The target was translation initiation factor IF-3 from Lactobacillales.

Target sequence: MTHKEQPQQQQDLINDRIRAREVRLITDDGDQGIMPKAEAQAIADEQELDLVLVQANAKPPVAKIMDYGKLRIRLYTI

Starting nanobody, numbered sequentially along the chain: EVQLVESGGGLVQAGGSLRLSCVASGIGSSLERMAWYRQPPGNERDWVATIFGDRTVYADSVKGRFTVSRDNAKNTLYLQMNSLEPEDTATYYCWDYERQIWGQGTLVTVSS

Here is the predicted structure of the unmutated complex.
């Protein structure tokens, strides 16, 4: 028994692990449309945030920008 | 009716500079979320740079050499291209995310 509670899987759904060529980007301002993954990633990086797939099985996958790593750390360290 | 018109393209030698303009016309035009894309001869359209509010982001291939700016008083988006390389040869388009429209394009040819 190696785990009390497993964190949500993040590895294939975040940043450089995203394999899709294009994503649909959704922000607080709404649906920004379909764009190259590189463009969406640059927008997230400029804000020092993460690009996260929220609907990985959609065509193209749906992504949002959030501080997903810090949220996960907070849940574990408090 | 909103229209986008690019200009400023031409023939330039490697290492040179050009400034492209994208003029937005029509009632209700906005430059809040705009991008530059380019289409090399015989290839698909590639992302170059995006302006998103007061933020700008660039493709790795142009970072440090290209700069996007906006003059809202003139309804004009600019792309300053420095240290041009033959690989930058393409037709350059501006794109309006809100209205989902392209300009007609302006051709940039970079010779060695």
């Amino acid at each position: 028994m190696t785990h009390k509670e497993q964190p949500q899987q993040q590895q294939d759904l975040i940043n450089d692990r995203i394999r899709a060529r294009e994503v649909r980007l959704i922000t607080d301002d709404g649906d920004q449309g379909i764009m190259p993954k590189a463009e969406a990633q640059a927008i997230a990086d400029e804000q020092e945030l993460d690009l996260v797939l929220v609907q990985a099985n959609a065509k193209p996958p749906v992504a949002k920008i959030m501080d997903y790593g810090k949220l996960r750390i907070r849940l574990y360290t408090i | 009716e909103v229209q986008l018109v690019e200009s400023g393209g031409g023939l330039v030698q490697a290492g040179g500079s050009l400034r492209l303009s994208c003029v937005a016309s029509g009632i209700g035009s906005s430059l809040e979320r705009m991008a530059w894309y380019r289409q090399p001869p015989g290839n698909e359209r590639d992302w170059v740079a995006t302006i998103f509010g007061d933020r700008t982001v660039y493709a790795d291939s142009v970072k440090g050499r290209f700069t996007v700016s906006r003059d809202n008083a003139k309804n004009t988006l600019y792309l300053q291209m420095n240290s041009l390389e033959p690989e930058d040869t393409a037709t350059y388009y501006c794109w309006d995310y809100e209205r989902q429209i392209w300009g007609q394009g302006t051709l940039v040819t970079v010779s060695s």

Every structure and binding outcome here was predicted by computation, and none was measured.

## Variant 1: T50R

T50R replaced the binder's Thr50, a CDR2 residue hydrogen-bonded to Glu39 on a target helix. A large loss of affinity was expected, and the starting sequence remained the working design. No reliable binding pose emerged. Although arginine complements glutamate in charge, it was probably too bulky here.

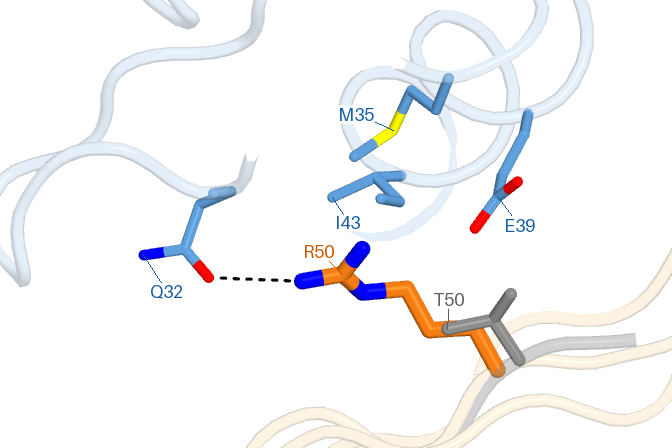
T50R near target Gln32, Met35, Glu39 and Ile43, with the old side chain gray, the new one orange and target residues blue. Each close-up shows one of several predicted models, with close polar atoms joined by dashes; some don't hold up in repeat predictions, and the text doesn't count them.

## Variant 2: D54G

Asp54, in CDR2, had no lasting contact with the target. Its replacement by glycine was expected to enhance affinity, and D54G entered the working design. Gly54 made no steady contact either, but the binder's Phe52 now reached target Ile43. Glycine may have eased the loop's turn, or helped by removing a negative charge facing an acidic surface.

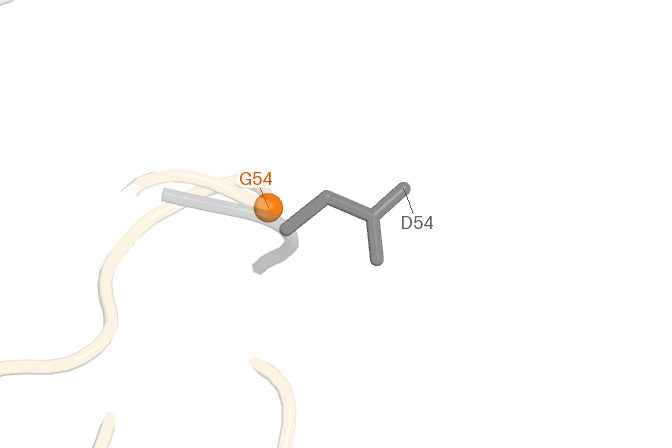
D54G, with no target residue close enough to be drawn.

## Variant 3: V57Y

In CDR2, Val57 lay against Ala42, Ile43 and Glu46 of the target helix. V57Y was expected to reduce affinity sharply and was dropped. Tyrosine touched the same residues, but the binder's Arg55 lost its packing against target Glu46 and Gln47, and its Tyr97 left target Met35. The larger ring probably kept neighboring side chains from settling.

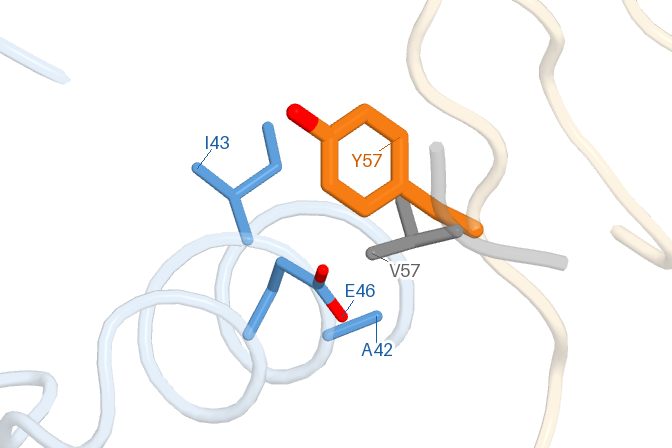
V57Y beside target Ala42, Ile43 and Glu46.

## Variant 4: R55S

Next came Arg55 in CDR2, which rested on target Glu46 and Gln47. R55S was expected to enhance affinity and was carried forward. Serine kept only the Glu46 contact. A small polar residue may have suited this spot better than a long, flexible one that is costly to hold still.

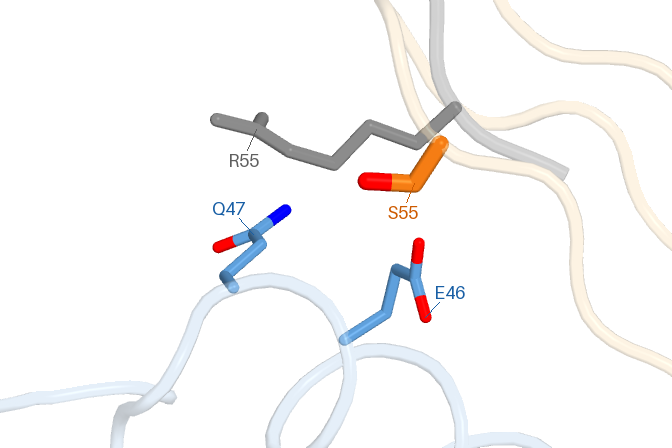
R55S beside target Glu46 and Gln47.

## Variant 5: Q100R

Gln100, in CDR3, hydrogen-bonded to the backbone of Gln32 on a target strand. With Q100R, expected affinity was essentially unchanged, so glutamine stayed. Arginine bonded instead to the backbone of target Asp31 and formed a salt bridge with its side chain, apparently an even trade.

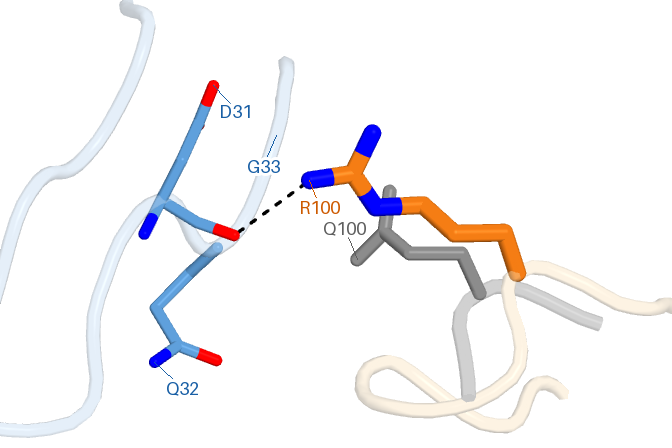
Q100R near target Asp31, Gln32 and Gly33.

## Variant 6: R33I + Y97F

The binder's Arg33, in CDR1, lay against target Asp29 and hydrogen-bonded to Gln32. Its Tyr97, in CDR3, touched target Gln32 and Met35 and hydrogen-bonded to Glu39. Together, R33I + Y97F were expected to reduce affinity greatly and were rejected. The binder could not be placed with confidence. Both replacements removed hydrogen-bonding groups, and this variant alone could not separate their effects.

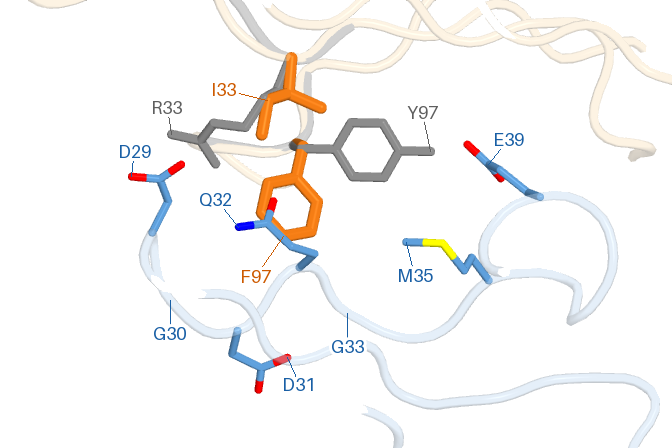
R33I + Y97F laid onto the earlier pose, with target Asp29 through Gly33, Met35 and Glu39.

## Variant 7: S55E

S55E changed the binder's serine that rested on target Glu46. Affinity was expected to fall, and serine was retained. Glutamate still touched Glu46, but brought two negative charges close together, so repulsion was the likely cause.

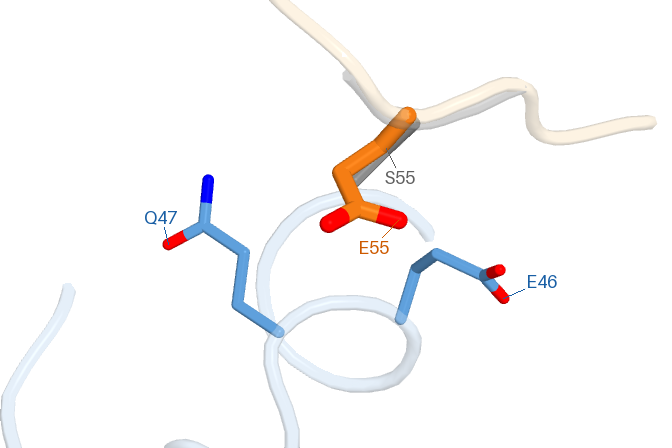
S55E beside target Glu46 and Gln47.

## Variant 8: F52L

Phe52, in CDR2, spanned target Thr27, Gln32 and Ile43. F52L was expected to leave affinity about the same and was not adopted. Leucine held Gln32 and Ile43 but missed Thr27. Elsewhere, the binder's Ser55 gained hydrogen bonds to target Glu46 and Gln47, while its Gln100 lost the backbone bond. A smaller hydrophobic side chain seemed adequate.

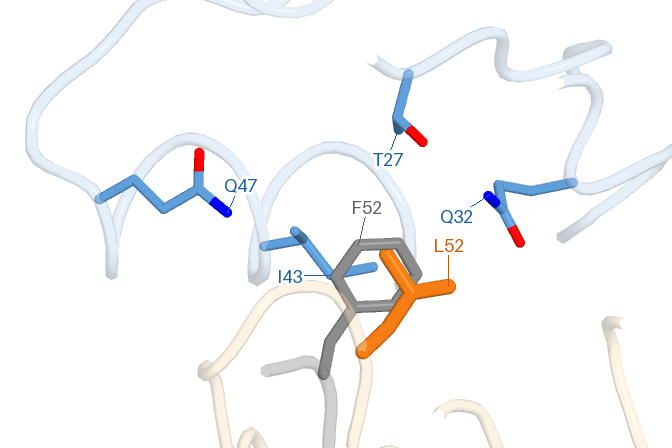
F52L among target Thr27, Gln32, Ile43 and Gln47.

## Variant 9: R33T + T56V

R33T replaced the binder's arginine that met target Asp29 and Gln32, while T56V changed a CDR2 threonine that only grazed target Glu46. The pair was expected to reduce affinity severely and was discarded. No dependable pose was found. Losing arginine's reach was a plausible cause, though valine's part could not be isolated.

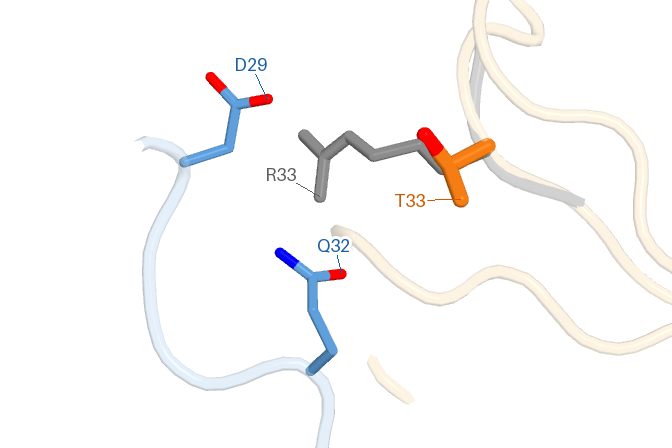
R33T laid onto the earlier pose, near target Asp29 and Gln32.

## Variant 10: T50I

T50I returned to the binder's threonine that hydrogen-bonded to target Glu39. Expected affinity dropped steeply, and Thr50 stayed. The model again offered no convincing pose. Isoleucine is branched like threonine but larger and without a hydroxyl, so this site appeared to need both compactness and a hydrogen-bond donor.

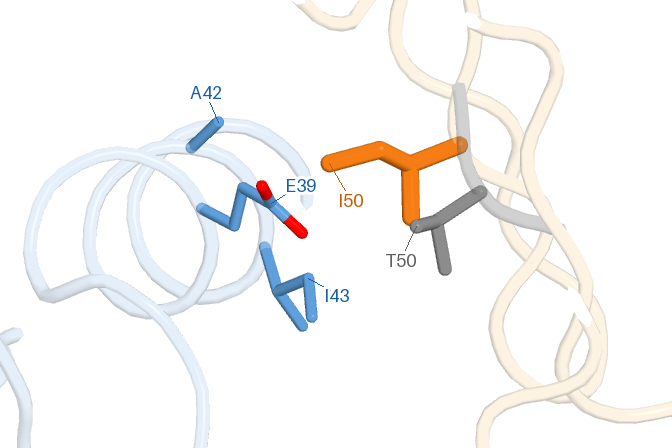
T50I near target Glu39, Ala42 and Ile43.

## Variant 11: R33L

R33L on its own replaced the binder's partner for target Asp29 and Gln32. A major reduction in affinity was expected, and leucine was rejected. The binding pose became uncertain, showing that a change here alone could unsettle the modelled complex. A hydrocarbon side chain presumably offered little to these polar residues.

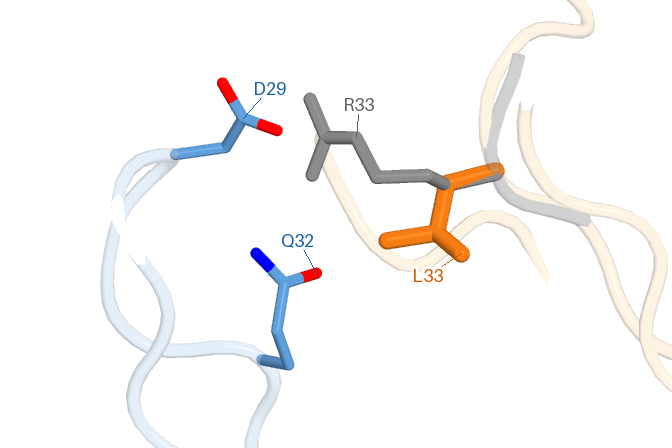
R33L laid onto the earlier pose, near target Asp29 and Gln32.

## Variant 12: Q100N

Q100N shortened by one carbon the binder's side chain that bonded to the backbone of target Gln32. This was expected to reduce affinity, so the working design kept glutamine. Asparagine made no persistent contact, probably because its amide fell short of the strand.

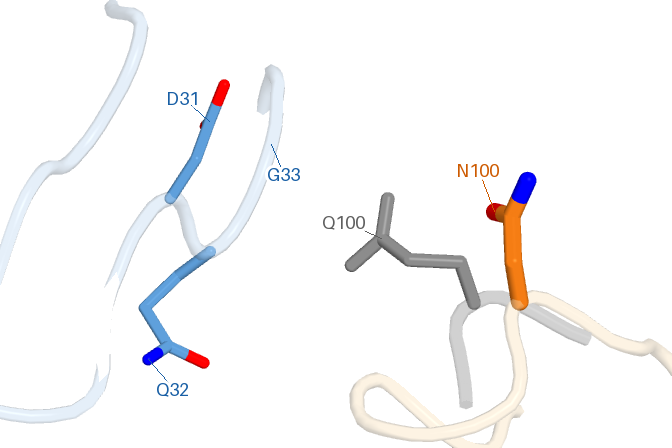
Q100N near target Asp31, Gln32 and Gly33.

## Variant 13: Y97W

The binder's Tyr97 touched target Gln32 and Met35 and hydrogen-bonded to Glu39. Lower affinity was expected for Y97W, which was set aside. Tryptophan kept Met35 and the Glu39 bond but traded Gln32 for Ile34. The binder's Gln100 lost its backbone bond, and its framework Tyr37 no longer packed against target Glu39, suggesting that the double ring disturbed its neighbors.

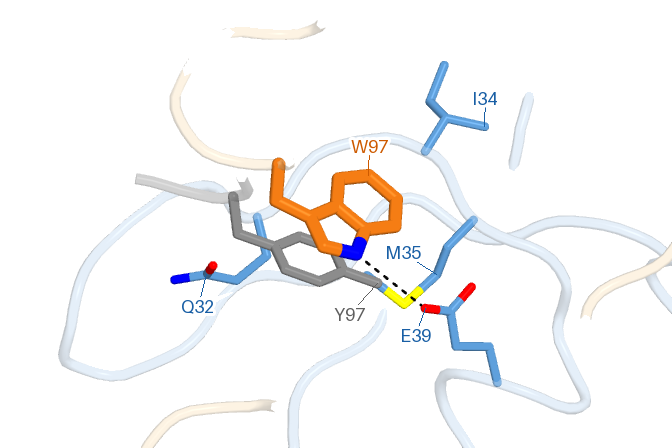
Y97W among target Gln32, Ile34, Met35 and Glu39.

## Variant 14: R33N

R33N put a short amide where the binder's arginine met target Asp29 and Gln32. It was expected to reduce affinity greatly and went no further. Asparagine hydrogen-bonded to both residues, yet the binder's Thr50 lost its bond to target Glu39, and its framework Tyr37 and Trp47 left target Pro36 and Ala38, respectively. Making those bonds with a shorter side chain may have strained the rest of the interface.

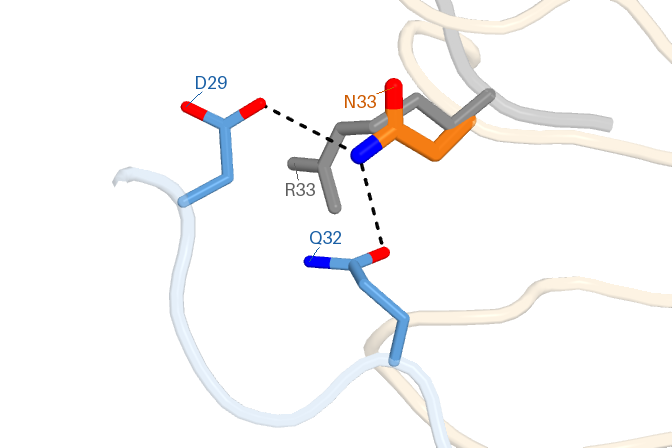
R33N beside target Asp29 and Gln32.

## Variant 15: R33Q

R33Q offered a longer amide in place of the same arginine facing target Asp29 and Gln32. Here too, expected affinity fell sharply, and Arg33 remained. The binder adopted a different pose, with Gln33 against target Ile73. Polarity without arginine's length and charge was apparently insufficient.

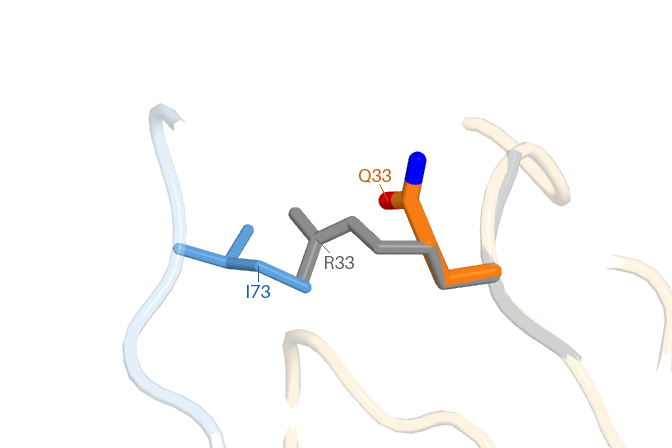
R33Q near target Ile73, with the old binder laid onto the new pose.

## Variant 16: F52H

F52H swapped the binder's ring that lay across target Thr27, Gln32 and Ile43. The replacement was expected to reduce affinity and was not kept. Histidine only brushed Gln32, the pose shifted, and the binder's Tyr37 lost its hydrogen bond to target Glu39. Since leucine had been tolerated, hydrophobicity probably mattered more than a ring.

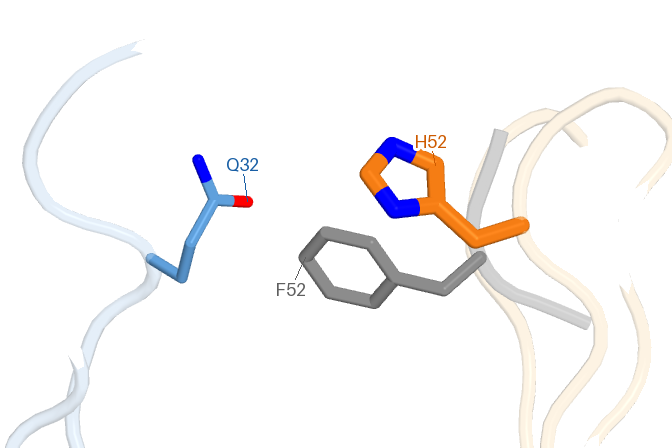
F52H near target Gln32, with the old binder laid onto the new pose.

## Variant 17: Q100K

Q100K placed lysine where the binder's glutamine bonded to the backbone of target Gln32. No appreciable change in affinity was expected, and the working design stood. Like arginine, lysine reached the backbone of target Asp31. Length with a donor group seemed to count for more than charge.

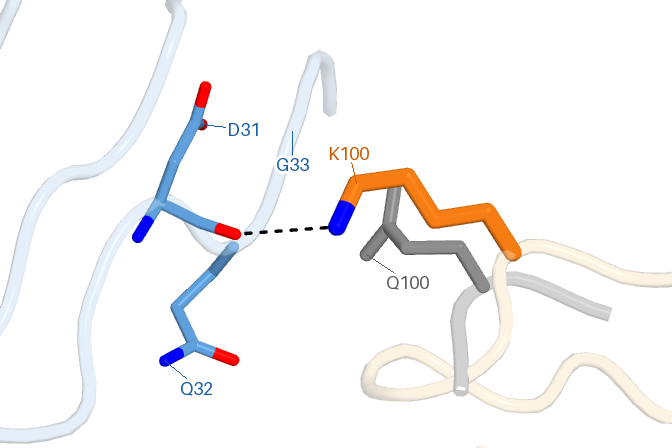
Q100K near target Asp31, Gln32 and Gly33.

## Variant 18: T56P + Y97F

T56P changed the binder's threonine that skimmed target Glu46, and Y97F removed the hydroxyl from its tyrosine contacting target Gln32, Met35 and Glu39. The combination was expected to enhance affinity and became the working design. Pro56 made no stable contact, and Phe97 retained only Met35. The binder's Thr50 gained packing against target Glu39 and Ile43, and its Ser55 gained a backbone hydrogen bond to Glu46, although Tyr37 and Val57 lost some packing. Proline may have stiffened CDR2 while phenylalanine suited the methionine, but neither could be credited alone.

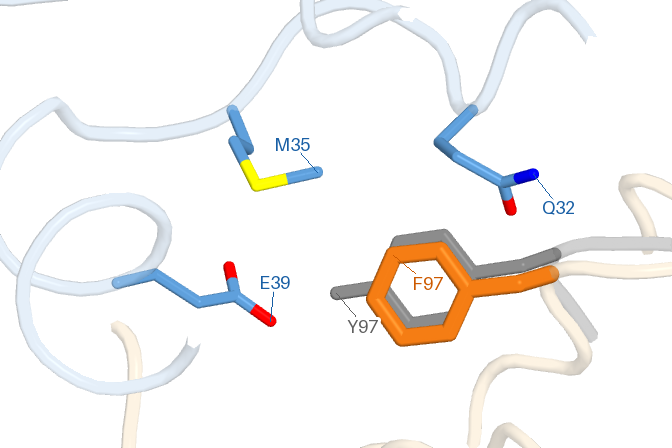
Y97F near target Gln32, Met35 and Glu39.

## Variant 19: F97L + Q100N

The binder's Phe97 rested on target Met35, while its Gln100 now only brushed target Asp31, Gln32 and Gly33. F97L + Q100N was expected to reduce affinity greatly and was rejected. Leucine scarcely reached Met35 and Glu39, and asparagine had no steady partner. Both shorter side chains may have contributed, as Q100N had already been unfavorable alone.

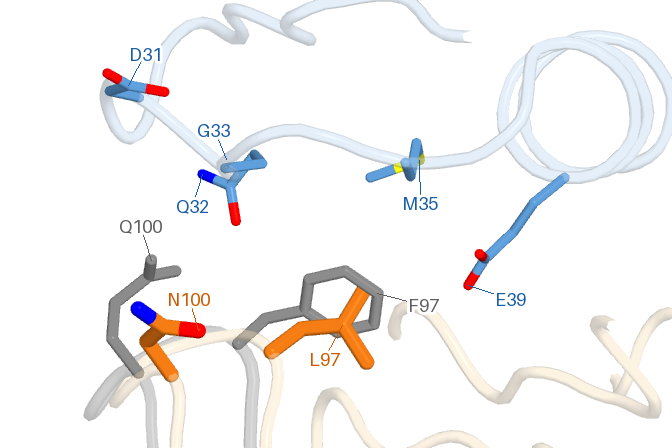
F97L + Q100N near target Asp31, Gln32, Gly33, Met35 and Glu39.

## The resulting design

The best design was variant 18, carrying D54G + R55S + T56P + Y97F. It had a confidently modelled interface and was expected to bind far more tightly than the starting nanobody.

Final sequence: EVQLVESGGGLVQAGGSLRLSCVASGIGSSLERMAWYRQPPGNERDWVATIFGGSPVYADSVKGRFTVSRDNAKNTLYLQMNSLEPEDTATYYCWDFERQIWGQGTLVTVSS

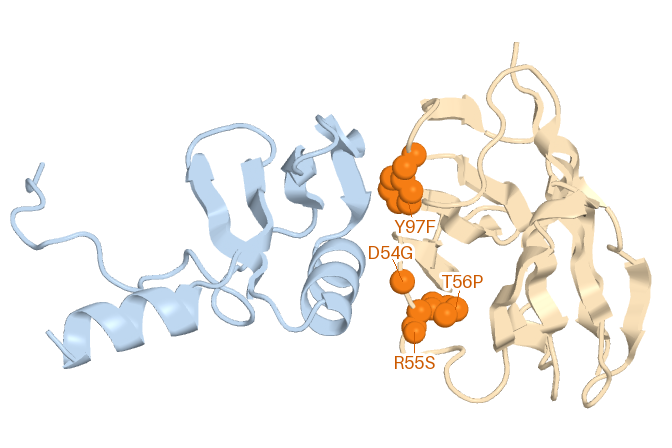
The final complex, with the target pale blue, the binder pale orange and side chains that differ from the start as orange spheres.

Against this target, the predictions favored arginine at binder position 33, facing target Asp29 and Gln32, and a compact threonine at 50, bonded to target Glu39. Every variant that changed either fared far worse. The binder's framework supported them, with Tyr37 also bonding to Glu39, Trp47 covering target Ala38, Glu39 and Ala42, and Glu44 forming a salt bridge with target Arg21.

Elsewhere on the binder, the predictions favored a hydrophobic phenylalanine or leucine at 52, a small valine at 57 against the helix, and a single aromatic ring at 97 over target Met35. Position 100 accepted long donors: glutamine, arginine or lysine. In CDR2, glycine at 54 and serine at 55 were preferred, as was proline at 56 when paired with Phe97. The choices to avoid were extra bulk at 50, 57 or 97, histidine at 52, a short side chain at 100, and a negative charge beside target Glu46.